Interface edits in a nanobody designed against a CBS domain-containing protein

An arginine on a short helix marks the site on the target, a CBS domain-containing protein, and is met by the nanobody's framework and two of its complementarity-determining regions (CDRs). All structures and effects described here come from computation, with none measured in the laboratory.

Target sequence: MEDVFVARLMSTTLHTVTPDTLVEDAAQLILDNNISSVIVVDEDNRLEGILTTTDFVDIVAKSQPKAQTTVERYMTTDVITAGAQDSILSVAESMTEHGFHHMPVVDEEEGVIGMIATSDLAAYLSQTGQLARS

Starting nanobody: EVQLVESGGGVVQPGRSLRLSCAASGFTISDYIMHWVRQAPGKGLEWIGNIIETGFTFRNPSLKSLVTISRDDSTNTLYLQMNSLRAEDTAIYYCARPDIPGRPGLLPYWGKGTLVTVSS

Co-folded model of the target and the binder:
């Protein structure tokens, strides 16, 4: 089995916000783009955190009237990331071990460059299964 | 319509260099992640690398020292520079484009390929 690398499968269409973005604006971005997470970056495109649709359960449960609460209050800051040249096997193992479905792809010089998700792995396996049968 | 046409293949001696071209039409090449893939005789497809919309490139680690990927947006052309060619680099070389900008995984658009034969 040949190795498949993160750069082969990662998405480069990124949806980012800053830590001081209001959670309602992050929610609108999620809805408008039909996505399940946003990446939180600083002005230099460095990873600060991730906010997912699941985090909004916590926001609703714990927030007073929702005005003025920001992404940084609820974002996950201990984010496990991937490098572009990591194997997708190592990514899949990390996702399974820690129970998450999205990994930002980070470059030391460029900051956040992509996102890889379990759906990307599933799409690849579906395509590979079709090619293997032909 | 989307078309990809590879060229520049041929017979080369080991140790030499070769530059392959992939001329794209029907779309703007810089809007998509563009890929190079090869298939050696009797083998499966091997991903060589890609170039993302911003121009940053990623290469299969096993080929990293041997290949360079570039793009000329003014001619809508993707390039593969191969150096220090070996007999095991004999393959059909394809360029490929995904279905949607910025989306991974599926590569429905392929060229017909260009054959590189490294013969000692």
């Amino acid at each position: 089995m040949e190795d498949v690398f993160v750069a082969r499968l990662m998405s480069t269409t990124l949806h980012t916000v800053t830590p001081d973005t209001l959670v309602e604006d992050a929610a609108q971005l999620i809805l408008d783009n039909n996505i399940s997470s946003v990446i939180v970056v600083d002005e230099d495109n460095r990873l600060e955190g991730i906010l997912t649709t699941t985090d909004f359960v916590d926001i609703v449960a714990k927030s007073q009237p929702k005005a003025q609460t920001t992404v940084e209050r609820y974002m996950t800051t201990d984010v496990i990331t991937a490098g572009a040249q990591d194997s997708i096997l190592s990514v899949a193992e990390s996702m399974t071990e820690h129970g998450f479905h999205h990994m930002p792809v980070v470059d030391e010089e460029e900051g956040v460059i992509g996102m890889i998700a379990t759906s990307d792995l599933a799409a690849y396996l579906s395509q590979t299964g079709q090619l293997a049968r032909s | 319509e989307v078309q990809l046409v590879e060229s520049g293949g041929g017979v080369v001696q080991p140790g030499r260099s070769l530059r392959l071209s992939c001329a794209a039409s029907g779309f703007t090449i810089s809007d998509y992640i563009m890929h190079w893939v090869r298939q050696a005789p009797g083998k499966g497809l091997e991903w060589i690398g890609n170039i993302i919309e911003t121009g940053f490139t990623f290469r299969n680690p096993s080929l990293k020292s041997l290949v360079t990927i570039s793009r000329d947006d003014s001619t809508n052309t993707l390039y593969l520079q191969m150096n220090s060619l070996r007999a095991e680099d004999t393959a059909i070389y394809y360029c490929a484009r995904p279905d949607i900008p910025g989306r991974p995984g599926l590569l429905p658009y392929w060229g017909k390929g260009t054959l590189v034969t490294v013969s000692s």

Residues are numbered sequentially along each chain, not by an antibody scheme. In the starting model, nanobody His35, Trp47 and Leu107 surround that arginine, target Arg8. CDR1 and CDR2 converge on target Thr12 in the following loop, while CDR3 reaches across to a second helix bearing target Asp120 and Gln127. Every edit is in the nanobody, and each mutant is built from and compared with the best design so far.

Mutant 1. Leucine in place of Ile33 (CDR1), together with glutamine in place of Ile52 (CDR2), is predicted to destabilize the complex greatly. Both isoleucines rest against target Thr12, whereas the mutant cannot be placed reliably on the target. Disturbing the nonpolar cover around the threonine is a plausible cause, although this mutant does not separate the two edits.

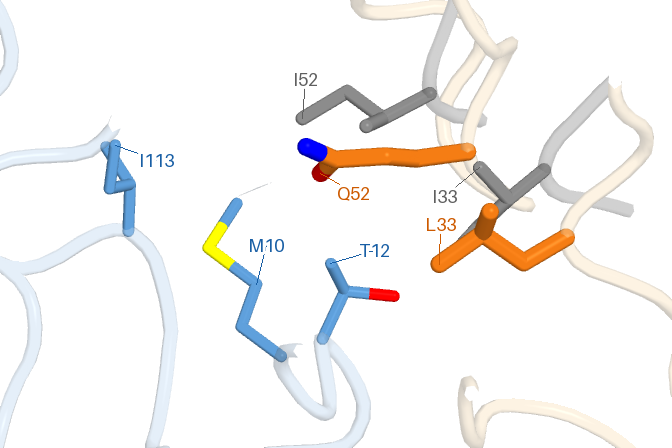
Leucine in place of Ile33 and glutamine in place of Ile52, with old side chains gray, new ones orange, and target Met10, Thr12 and Ile113 blue. Here and below, any dashes link polar atoms that lie close in one sampled model; the description keeps to bonds found in a majority of the models.

Mutant 2. With isoleucine in place of Pro104 (CDR3), the prediction is a strongly destabilized complex. The proline nestles among target Leu9, Met10, Ser11 and Asp120, and no dependable arrangement emerges for its replacement. A bulkier, branched side chain may not fit where the loop runs so close to the target.

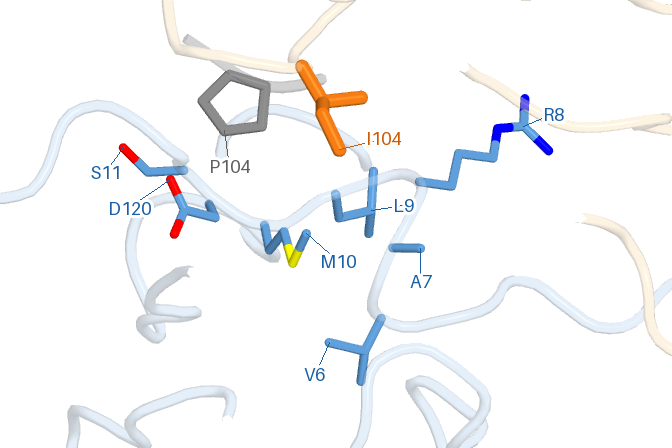
Isoleucine in place of Pro104, beside target Val6 through Ser11 and Asp120.

Mutant 3. Asparagine in place of Ile52 is predicted to destabilize the complex severely. The original side chain lies against target Thr12, and the mutant's position on the target is uncertain. Because asparagine is similar in size but polar, the result suggests that this CDR2 position needs a hydrocarbon surface.

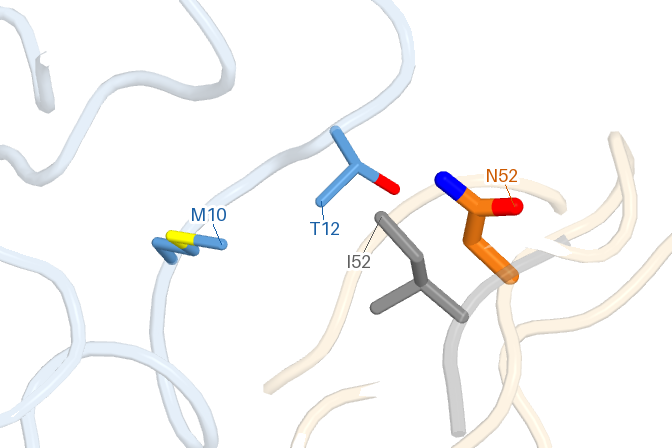
Asparagine in place of Ile52, near target Met10 and Thr12.

Mutant 4. Phenylalanine in place of Ile29 (CDR1) and isoleucine in place of Glu53 (CDR2) are together predicted to destabilize the complex. Ile29 has no consistent target contact, while Glu53 hydrogen-bonds to target Thr12. The mutant yields no trustworthy binding geometry. An isoleucine side chain cannot keep that bond, but the larger residue at position 29 could also distort CDR1.

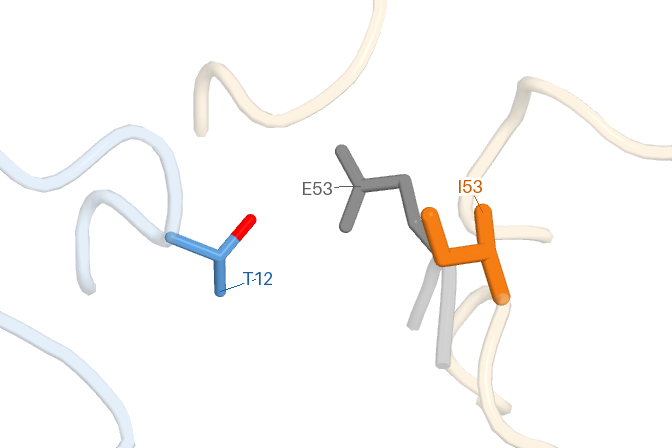
Isoleucine in place of Glu53, next to target Thr12.

Mutant 5. Alanine in place of Gly105 (CDR3) is predicted to stabilize the complex greatly, and the edit is carried forward. The glycine's backbone hydrogen-bonds to target Arg8, whereas the alanine rests against target Asp120. Nanobody Pro104 makes the opposite exchange, leaving Asp120 and forming a backbone hydrogen bond to Arg8, and the backbone of Leu107 gains one to target Gln127. The added methyl group probably fills a small space and steadies the loop in a favorable shape.

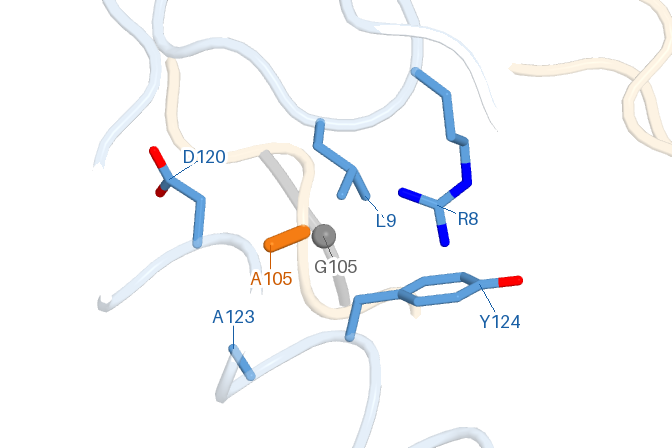
Alanine in place of Gly105, among target Arg8, Leu9, Asp120, Ala123 and Tyr124.

Mutant 6. For glutamate in place of Leu107 (CDR3), a large destabilization is predicted. Leucine lies along target Arg8, but glutamate finds no lasting partner despite its complementary charge. The backbone bond to target Gln127 passes to nanobody Leu106, Pro104 loses its bond to Arg8, and framework Asn60 leaves target Phe5. The arginine seems to need nonpolar packing from this direction more than a countercharge.

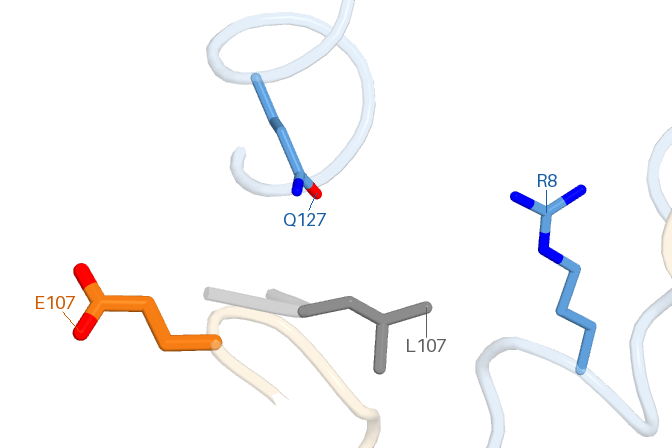
Glutamate in place of Leu107, with target Arg8 and Gln127.

Mutant 7. Glutamate in place of Asn50 and asparagine in place of Ile52, both in CDR2, are predicted to destabilize the complex sharply. Asn50 hydrogen-bonds to the backbone of target Ala7 and Ile52 touches target Thr12, but the mutant model is too uncertain to assign contacts. The edit at position 52 is already damaging alone in mutant 3, so the glutamate's share is unknown.

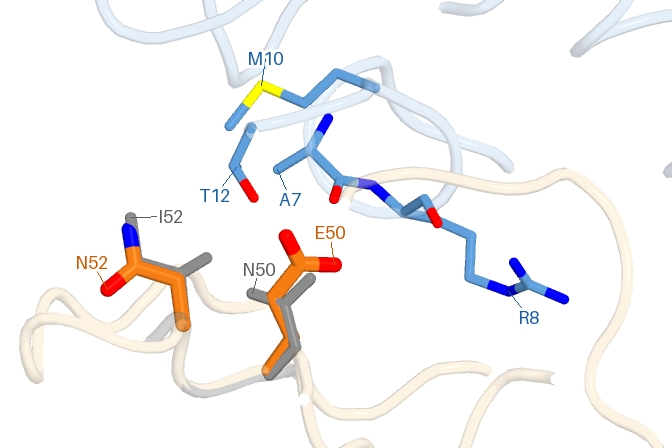
Glutamate in place of Asn50 and asparagine in place of Ile52, overlaid on the earlier design's pose beside target Ala7, Arg8, Met10 and Thr12.

Mutant 8. Histidine in place of Leu107, combined with tyrosine in place of Pro108, gives a complex predicted to be far less stable. Leu107 contacts target Arg8 and Gln127, while Pro108 only grazes Gln127. The mutant settles into no clear orientation. Loss of the leucine's packing, loss of the proline's restraint on CDR3, or both could be responsible.

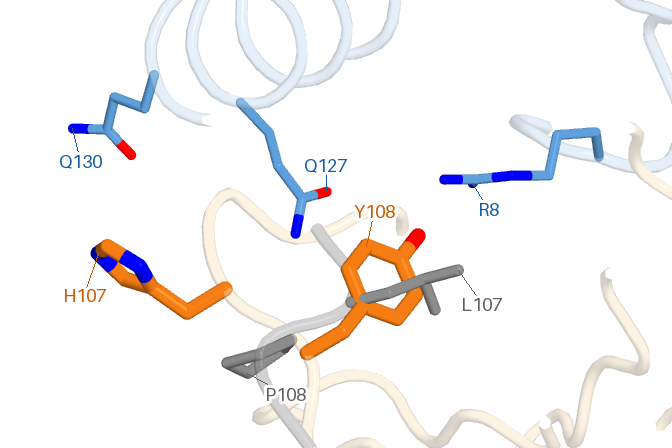
Histidine in place of Leu107 and tyrosine in place of Pro108, overlaid on the earlier design's pose near target Arg8, Gln127 and Gln130.

Mutant 9. Arginine in place of Glu53 is predicted to destabilize the complex. The glutamate's hydrogen bond to target Thr12 gives way to one between the arginine and target Thr13. The longer, oppositely charged side chain thus finds a partner, but the new bond apparently does not make up for the old one.

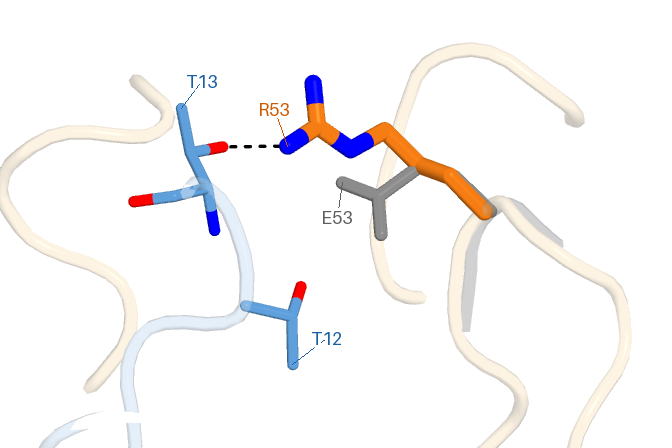
Arginine in place of Glu53, beside target Thr12 and Thr13.

Mutant 10. With methionine in place of Ile52, predicted stability falls. Methionine keeps the contact with target Thr12 and also reaches target Met10, so the contacts alone do not explain the loss. A flexible chain may be more costly to hold in position than the compact, branched isoleucine.

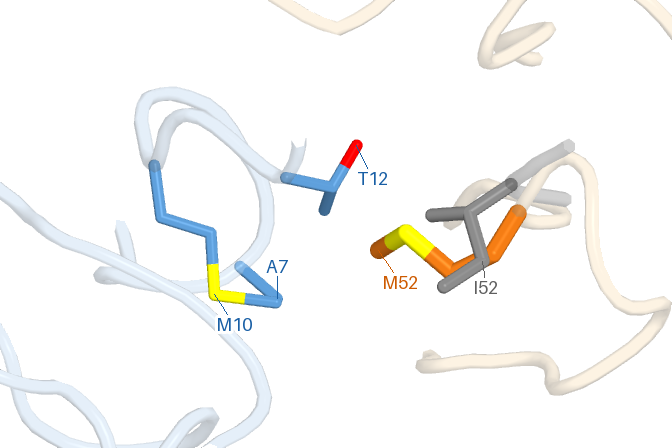
Methionine in place of Ile52, near target Ala7, Met10 and Thr12.

Mutant 11. Phenylalanine in place of His35 (CDR1) and histidine in place of Gly102 (CDR3) are jointly predicted to destabilize the complex. Position 35 still leans on target Arg8. His102 retains the glycine's backbone hydrogen bonds to target Ser11 and Thr12 and adds packing against Thr12 and Thr13, while nanobody Arg103 gains a salt bridge to target Asp120. These apparent gains leave the outcome unexplained, and neither edit can be singled out.

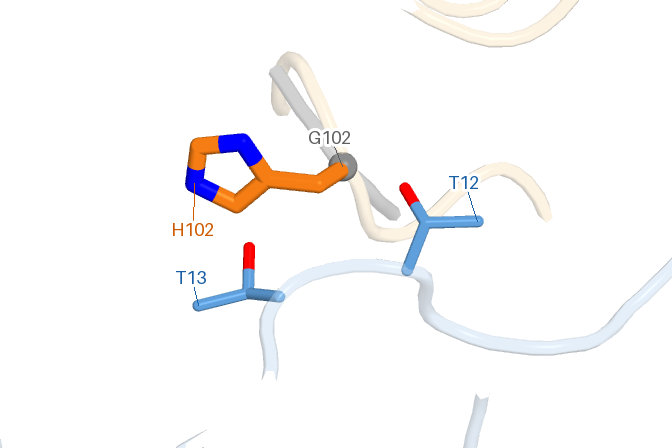
Histidine in place of Gly102, with target Thr12 and Thr13.

Mutant 12. Tyrosine in place of Asn50 is predicted to destabilize the complex substantially. It preserves the hydrogen bond to the backbone of target Ala7 and presses against that residue, but the nanobody shifts. Its Phe56 picks up target Ala84, Asp107 and Ile113, while His35 loses target Arg8 and Trp47 loses target Phe5 and Ala7. The large ring probably levers the nanobody away from its central contacts.

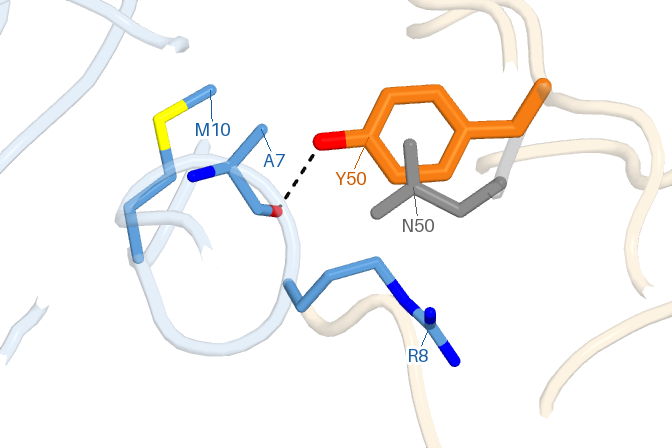
Tyrosine in place of Asn50, next to target Ala7, Arg8 and Met10.

Mutant 13. Leucine in place of Phe56 (CDR2), together with valine in place of Leu106 (CDR3), is predicted to stabilize the complex, and both edits join Ala105 in the best design so far. The partners are unchanged: target Glu110 for position 56, and target Ala123 and Gln127 for position 106. Smaller nonpolar side chains may fit these surfaces more easily, but the contacts reveal neither the cause nor which edit matters.

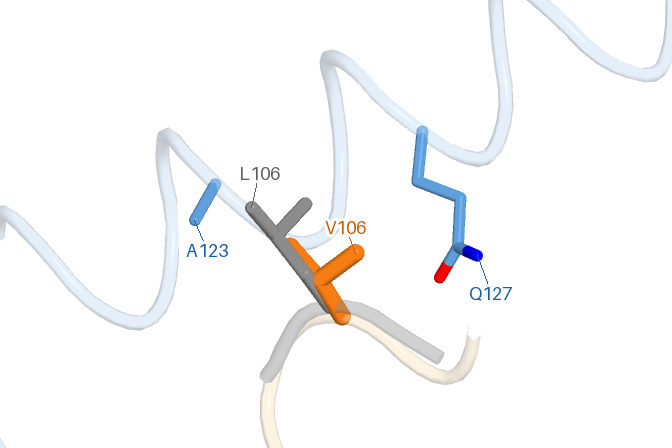
Valine in place of Leu106, beside target Ala123 and Gln127.

Mutant 14. Histidine in place of Ile33 and serine in place of Glu53 lower the predicted stability of the complex. His33 stays against target Thr12 and adds a hydrogen bond to it, but the short Ser53 loses the glutamate's bond to the same residue. Nanobody Val106 also parts from target Gln127. The new bond may not offset these losses, though the individual effects are unresolved.

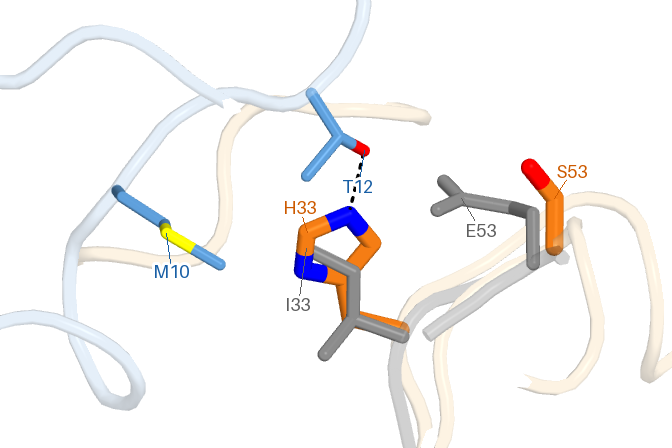
Histidine in place of Ile33 and serine in place of Glu53, near target Met10 and Thr12.

Mutant 15. Serine in place of Pro104 is predicted to stabilize the complex and is retained. It keeps the backbone hydrogen bond to target Arg8 and the contact with target Leu9, while giving up target Met10. No new contact accounts for the gain. Set beside the isoleucine of mutant 2, the result suggests that a small residue suits this position, perhaps because it lets CDR3 relax against the helix.

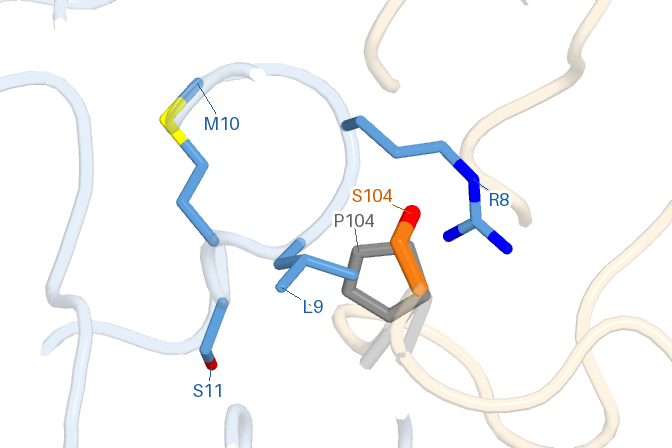
Serine in place of Pro104, with target Arg8, Leu9, Met10 and Ser11.

Mutant 16. Aspartate in place of Gly102 is predicted to destabilize the complex. The backbone pairing with target Thr12 survives, and aspartate both touches and hydrogen-bonds to target Thr13, but the bond to target Ser11 disappears. Along CDR3, Arg103 meets target Ser11, Ala105 meets target Ala123, and Ser104 leaves target Leu9. A side chain here may push the loop into a less favorable shape.

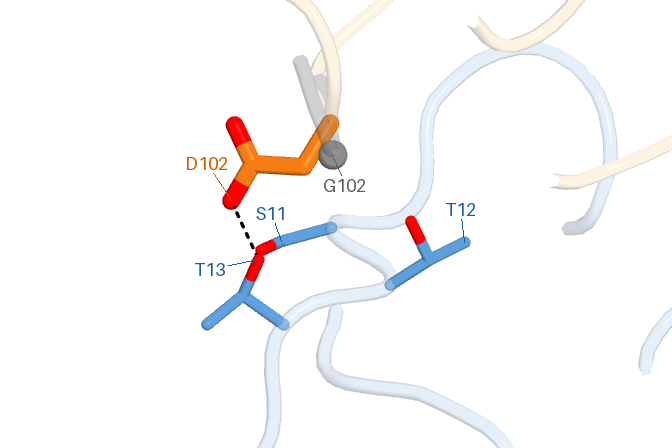
Aspartate in place of Gly102, beside target Ser11, Thr12 and Thr13.

The best design overall is mutant 15, which carries leucine in place of Phe56, serine in place of Pro104, alanine in place of Gly105 and valine in place of Leu106. Its interface is modelled with confidence, and its complex is predicted to be far more stable than the starting one.

Final nanobody: EVQLVESGGGVVQPGRSLRLSCAASGFTISDYIMHWVRQAPGKGLEWIGNIIETGLTFRNPSLKSLVTISRDDSTNTLYLQMNSLRAEDTAIYYCARPDIPGRSAVLPYWGKGTLVTVSS

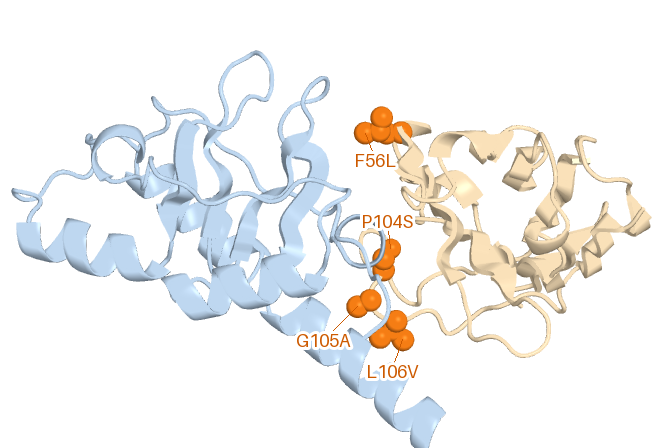
The whole final complex, with the target pale blue, the nanobody pale orange, and side chains that differ from the start as orange spheres.

The predictions favor a binder that encloses target Arg8 with His35, Trp47 and a nonpolar Leu107, and that meets target Thr12 with branched hydrocarbon side chains at positions 33 and 52 and a hydrogen bond from Glu53. A compact Asn50 suits the backbone of target Ala7. Phe58 covers target Ala7, Met10, Ala84 and Ile113, and nanobody residues 59 to 61 engage target Phe5 and Gln85, although these positions, like Trp47, are not varied here.

In CDR3, the models prefer glycine at 102 for backbone bonds to target Ser11 and Thr12, and small residues at 104 and 105. Alanine at 105 lies against target Asp120, which also pairs with nanobody Arg103 in the final model. Modest aliphatic side chains at 56 and 106 are favored as a pair. The predictions argue against bulk at 50 or 104, a polar or flexible side chain at 52, arginine at 53, and acidic residues at 102 or 107, even where such an edit adds a contact.